# Substitutions in a minibinder against a mycobacterial amidase

## Sequences and site

Target, an amidase from Mycobacteriaceae: MRNGARITITCYARGTVFDGGPYDMSTDLWNRLADGGYVTDAMLDTGSDDPVVPPCATESMRPAQPRAAGRTVGSNPGEEGSALWGALEKWYFASGKRSYPAVDGAPRDLASSARAAGWTVVREPRDRAVVVIPPGVLDAPGTGHVAWVDATSSRPDGTYLRITEMAAPDTAPHIWSGRTVRALPELSYILLP

Starting minibinder, 63 residues: MSWRLIVRDRASGELLVDARLTPEYRDEFMERITEAPDFNGAVRAMLGSPSDDPVLAALRRNR

Here is the predicted structure of the unmutated complex.
Amino acid sequence: MRNGARITITCYARGTVFDGGPYDMSTDLWNRLADGGYVTDAMLDTGSDDPVVPPCATESMRPAQPRAAGRTVGSNPGEEGSALWGALEKWYFASGKRSYPAVDGAPRDLASSARAAGWTVVREPRDRAVVVIPPGVLDAPGTGHVAWVDATSSRPDGTYLRITEMAAPDTAPHIWSGRTVRALPELSYILLP
Amino acid sequence: MSWRLIVRDRASGELLVDARLTPEYRDEFMERITEAPDFNGAVRAMLGSPSDDPVLAALRRNR
């Protein structure tokens, strides 16, 4: 087994096609690390282009759900470099570069804005969704915070979210970062259909 | 208009990417990470690739 460090893989999932790696391959196979992260199979020498570990249990990558299609706009309604802008860029690309949701206002009010625009908003953790984080939750500022949910996972102590975000509370505008956070009851999720 | 891509590993504080991309390469980067279940893993995989892939080369040139 080869990677940038000695790492044990435990299970696989199918995700975005990665094109490249030391073996110049194209694959949608991702291998889960012991710490909960994933590495593309394109970065590993497992001796096979097929999975060499079992599939990850029960974690939904793209669950089918009833998801209403709301009003859309043609350009990102967030301020460039803000948390909202980053989350909606992820939405745009996940939609197939089709559109942005017609939402407005501060992150703390985004769930209400999305409902008013006809989008489905739930309180249960879901991927392919914008998570809305109220002020003071997960260190969110007084205007709140938003991020893109890449994946969810169940652990003995609760559900966890892997998120991609811009302007995370301990970073700065325009900076992308990822983290794993525990899903909390205060969170809401705006679902991409 | 900003084509600068900045990625930081929040846990370590490490600056992973600071690159200026053409609109086409920015779109390709975003498409590659769109379905990844782990953003940090996807970015690190791109940076560690020895491929001559033009998107990967652009990410590295401006670090």

The site included a target helix bearing E89, K90, F93 and A94, the nearby K97, and a target strand running from I175 to G178. The binder's first helix lay against the former, while its first strand formed backbone hydrogen bonds with target W176. All structures, and all judgments of whether binding rose, fell or held, came from computation rather than measurement. Residues belong to the binder unless assigned to the target.

## The loop between the helices and its surroundings

The first variant was A36→S/P50→S/L56→N. A36 had rested against target W30, while P50 and L56 had no stable contacts. It outperformed the start in silico and became the working design. The binder shifted, S36 grazed target D150, and T34 gained a hydrogen bond to target K90, although the E35 salt bridge to target R128 was lost. S50 and N56 made no stable contacts, so any benefit from them was probably indirect.

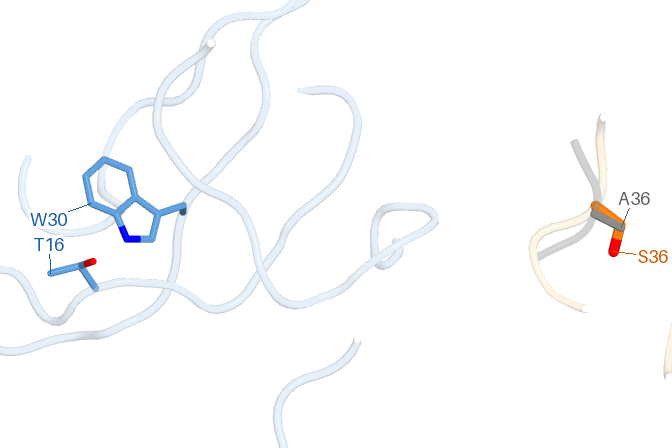
A36→S with target T16 and W30; old side chains are gray, new ones orange and target residues blue. Throughout, dashed lines are the polar contacts of just the one model drawn; the text counts only contacts that most of the models share.

P37→I/D38→S/F39→H replaced a proline that brushed target D150, A151 and R162, an aspartate paired with target R162, and a phenylalanine seated on target T164, W176 and S177. The variant was far inferior by the score and could not be placed reliably. Loss of loop rigidity, a salt bridge or a nonpolar ring could each have contributed.

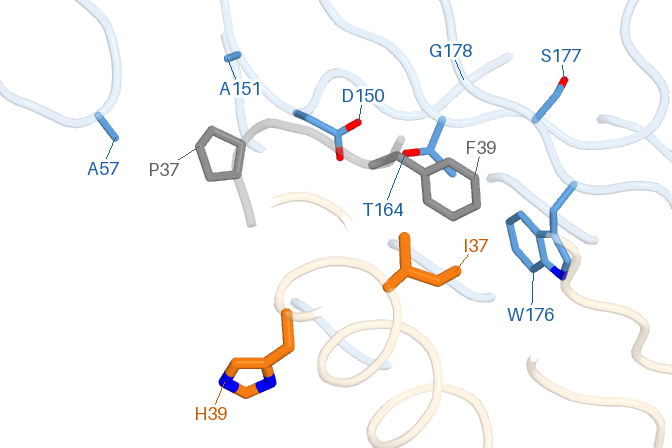
F39→H and P37→I laid onto the earlier pose, with target residues including D150, T164 and W176.

In V7→I/R26→N/M30→Y, V7 had only skimmed target W176, R26 had no steady partner, and M30 had lain against target E89, F93 and W176. A large destabilization was predicted, with no dependable binding mode. A rigid tyrosine may have fitted poorly where flexible methionine had sat, but its effect was not isolated.

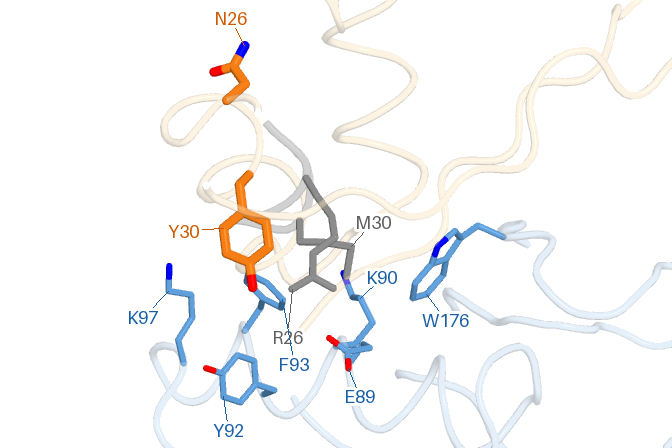
M30→Y and R26→N laid onto the earlier pose, with target residues including E89, F93 and W176.

R10→A/F39→Y removed an arginine that bridged to target D170 while lying against the like-charged target R179, and added a hydroxyl to the ring on target T164, W176 and S177. It underperformed severely in silico, leaving the pose uncertain. F39 had now been replaced in two such variants, suggesting that its niche disfavored polar rings.

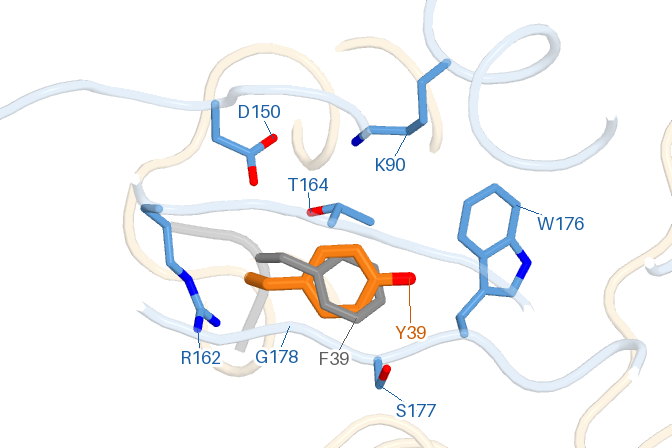
F39→Y with target residues including R162, T164, W176 and S177.

Of the residues changed in S36→A/G48→E/N56→L, only S36 had reached the target, lightly, at D150. This variant was inferior by the score. A36 kept that marginal contact, E48 and L56 made none, and V7 settled against target W176. The T34 hydrogen bond to target K90 disappeared, a possible cause of the decline.

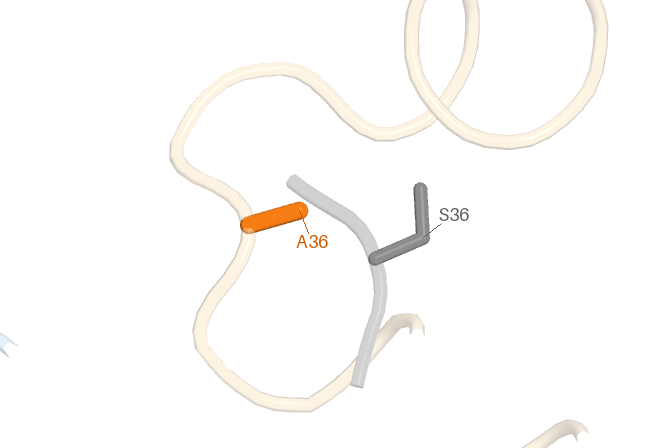
S36→A, with no target residue close enough to be drawn.

## The first strand, the first helix and the adjoining loops

I6→A/R10→K/M30→V altered three contact residues. I6 had leaned on target I175 and paired its backbone with target W176, R10 had bridged to target D170, and M30 had met target E89, F93 and W176. The set was predicted to destabilize the complex greatly, and no trustworthy pose emerged. Shortening two hydrophobic side chains plausibly left gaps, and valine also suits helices less well than methionine.

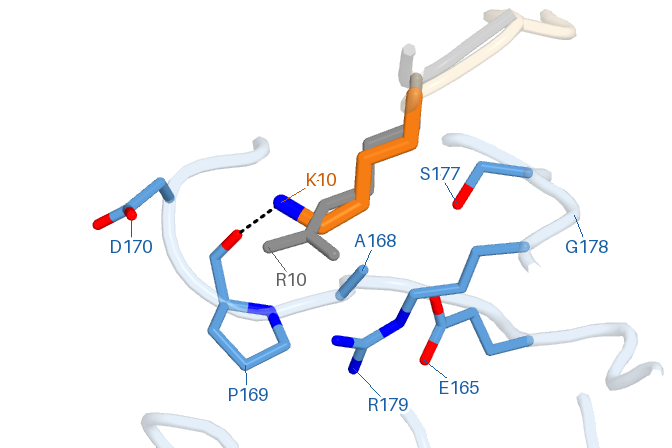
R10→K with target residues including D170, S177 and R179.

S36→A/N56→L restored two starting residues, replacing a serine at the fringe of target D150 and an asparagine without a partner. It underperformed by a wide margin in silico. Direct contacts were unchanged, but T34 again lost its hydrogen bond to target K90. The earlier gain thus seemed to depend on S36, N56 or both. The contacts did not explain why the same pair had cost less alongside G48→E.

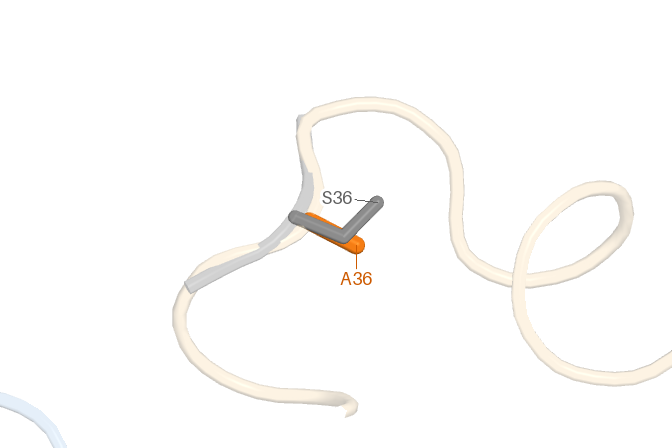
S36→A, with no target residue near enough to appear.

T34→E/F39→Q changed the threonine that hydrogen-bonded to target K90 and touched target F93 and A94, together with the ring on target T164, W176 and S177. By the score it was far inferior, and its placement was unreliable. Both substitutions brought strongly polar groups to largely nonpolar surfaces, so either could have been responsible.

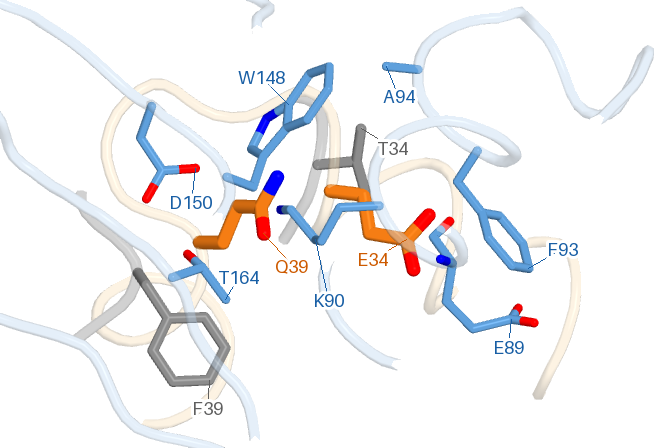
T34→E and F39→Q laid onto the earlier pose, with target residues including K90, F93 and T164.

Before R10→L/E31→V/P37→Y, R10 had paired with target D170, E31 had engaged target F93 and K97, and P37 had grazed target D150, A151 and R162. The variant performed about equally in silico and was not kept. L10 lay against target S177, V31 retained target F93, and Y37 remained peripheral. Two salt bridges and the T34 hydrogen bond were lost, perhaps offset by relief of repulsion from target R179 and a new F39 contact with target G178. This tolerance cast further suspicion on F39→Y in the earlier pairing with R10→A.

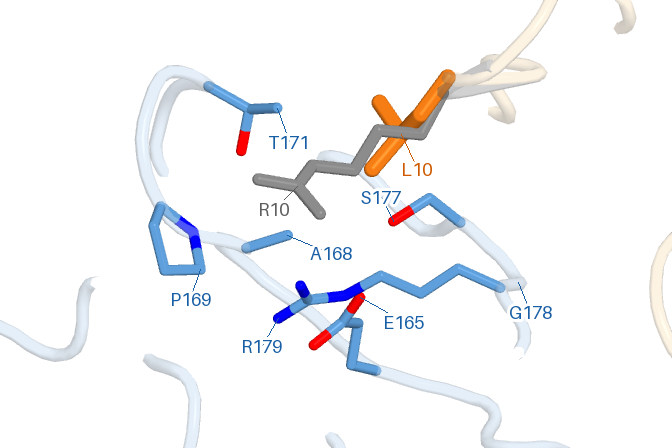
R10→L with target residues including T171, S177 and R179.

## The second helix, the third strand and neighboring contacts

G41→R/A58→E changed two residues that had no stable target contact, in the second helix and third strand respectively. It was predicted to stabilize the complex substantially and became the working design. The binder repositioned, and its third strand took over from its first: A57 now formed backbone hydrogen bonds with target W176 in place of I6 and R8. E58 lay against target H174 and I175, N56 reached target I175, and R60 hydrogen-bonded to target H174. The new pairing probably underlay the gain, although R41, still without a partner, might have helped by stiffening its helix.

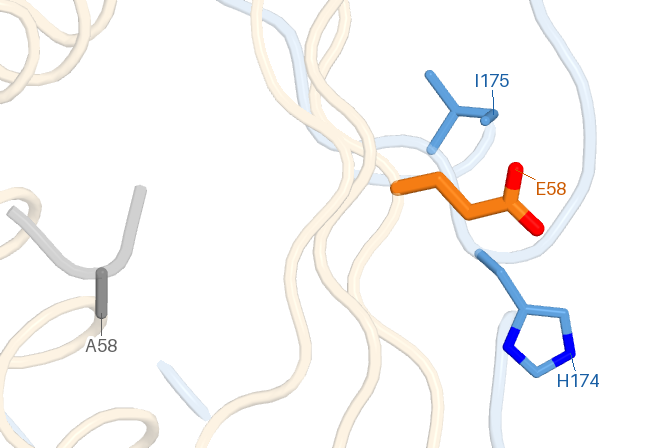
A58→E, with the old binder laid onto the new pose, beside target H174 and I175.

D27→W/E58→V/R60→H replaced an aspartate engaging target F93 and K97, the glutamate on target H174 and I175, and the arginine bonded to target H174. It underperformed the working design in silico. W27 touched target Y92, F93 and K97 but could form no salt bridge, V58 kept only target I175, and H60 lost contact. The added aromatic surface apparently did not compensate for the lost charge pair and the release of target H174.

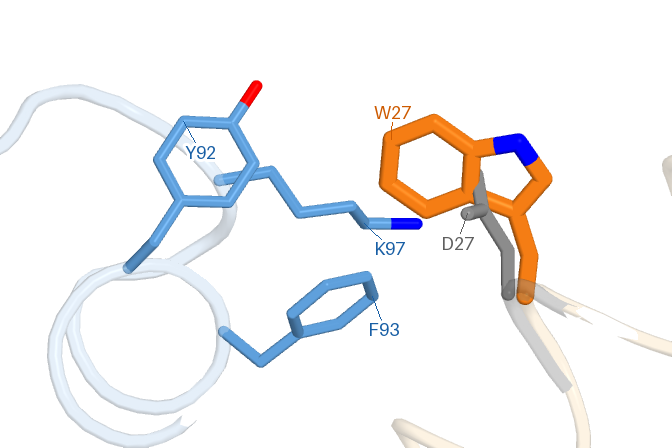
D27→W with target Y92, F93 and K97.

S36→A/N56→L/E58→A removed the serine near target D150, the asparagine on target I175 and the glutamate on target H174 and I175. The result was markedly inferior by the score. A36 stayed marginal, L56, A58 and R60 were disengaged, and the first strand resumed pairing with target W176. R41 was still present, so it was evidently insufficient to hold the newer arrangement.

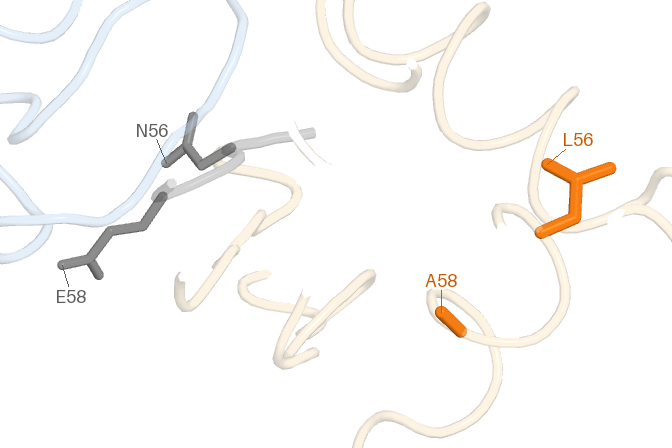
N56→L and E58→A, with the old binder laid onto the new pose and no target residue close enough to be drawn.

In I33→M/D38→N/V55→K, I33 had met target K90 through packing and a backbone hydrogen bond, D38 had bridged to target R162, and V55 had brushed target W176 and S177. Strong destabilization was predicted. M33 kept only the hydrogen bond, N38 touched target R162 without charge pairing, and K55 lost contact. Pairing reverted to the first strand despite E58, suggesting that the newer pose needed support from several positions.

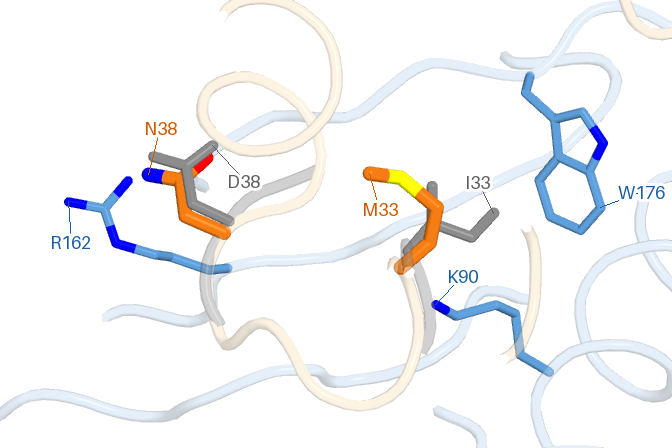
I33→M and D38→N with target K90, R162 and W176.

## The charged rim and the helical face

R10→K/E31→M exchanged the arginine paired with target D170 and the glutamate engaging target F93 and K97. The two designs were comparable by the score, and the working design was retained. K10 preserved its salt bridge, while M31 kept only the contact with target F93. As with valine earlier, the charge at position 31 appeared dispensable.

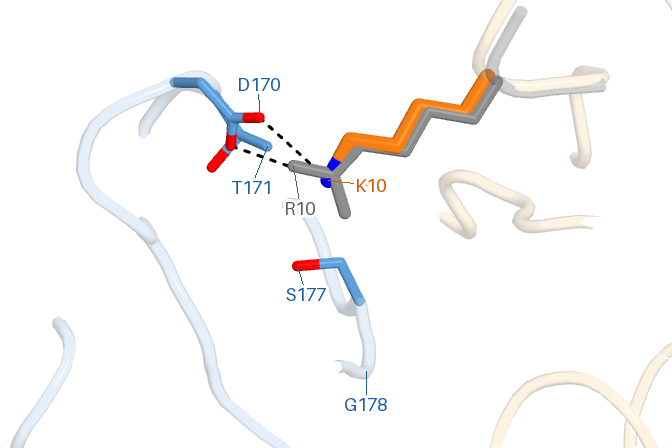
R10→K with target D170, T171, S177 and G178.

R26→M/T34→V removed an arginine that in this pose bridged to target E89 and a threonine resting on target F93 and A94. It underperformed heavily in silico. M26 had no stable partner, whereas V34 touched target K90, F93 and A94. The binder shifted, and R60 lost its hydrogen bond to target H174. The missing salt bridge was a plausible cause, though loss of the threonine hydroxyl could not be excluded.

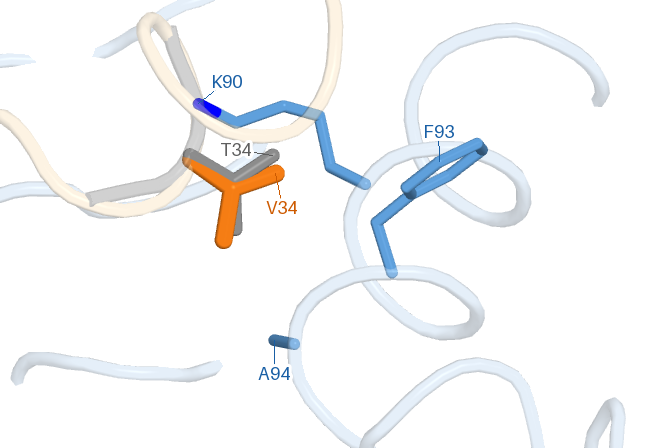
T34→V with target K90, F93 and A94.

M30→F/N56→D replaced the methionine on target E89, F93 and W176 and the asparagine on target I175. This pair was predicted to destabilize the complex severely. F30 retained both aromatic contacts but lost target E89, D56 stayed on target I175, and the R60 hydrogen bond to target H174 disappeared. A rigid ring at the center, or a negative charge close to E58, may have disturbed the fit.

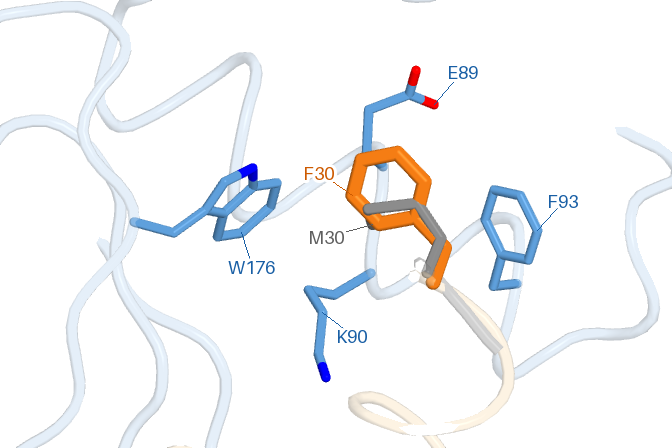
M30→F with target E89, K90, F93 and W176.

## The interface as a whole

The best design carried A36→S/G41→R/P50→S/N56 in place of L56, together with A58→E. It far outperformed the start in silico, and its interface was modelled with confidence.

Final sequence: MSWRLIVRDRASGELLVDARLTPEYRDEFMERITESPDFNRAVRAMLGSSSDDPVNAELRRNR

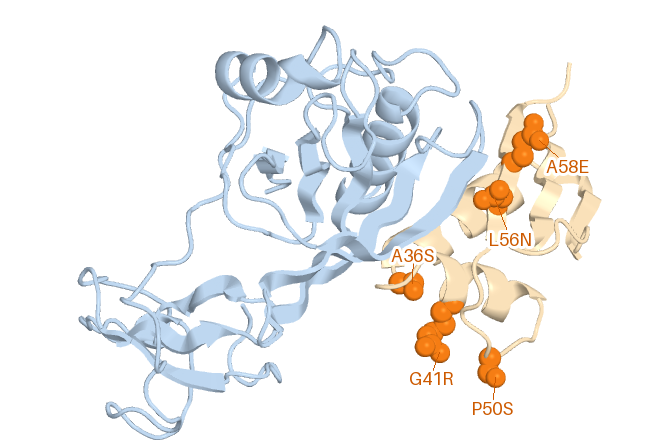
The final complex, with the target pale blue, the binder pale orange and side chains that differ from the start as orange spheres.

The predictions favored a nonpolar center, with flexible M30 against target F93 and W176, F39 across target T164 and W176 to G178, and compact T34 on target F93 and A94. They also favored pairing the third strand with target W176 through the A57 backbone, with neutral, polar N56 on target I175 and the long, charged E58 and R60 at target H174. Around these, the preferred design matched R26 to target E89, D27 to target K97 and D38 to target R162, while I33 and N40 hydrogen-bonded to target K90 and G178, respectively. Positions 10, 31 and 37 appeared more permissive.

Because substitutions were always made together, these assignments remain inferences. On that basis, the predictions argued against polar replacements for F39, aromatic or shorter residues at position 30, neutralizing R26, D27 or D38, reverting S36 and N56 together, and changes that release target H174 or return the pairing to the first strand.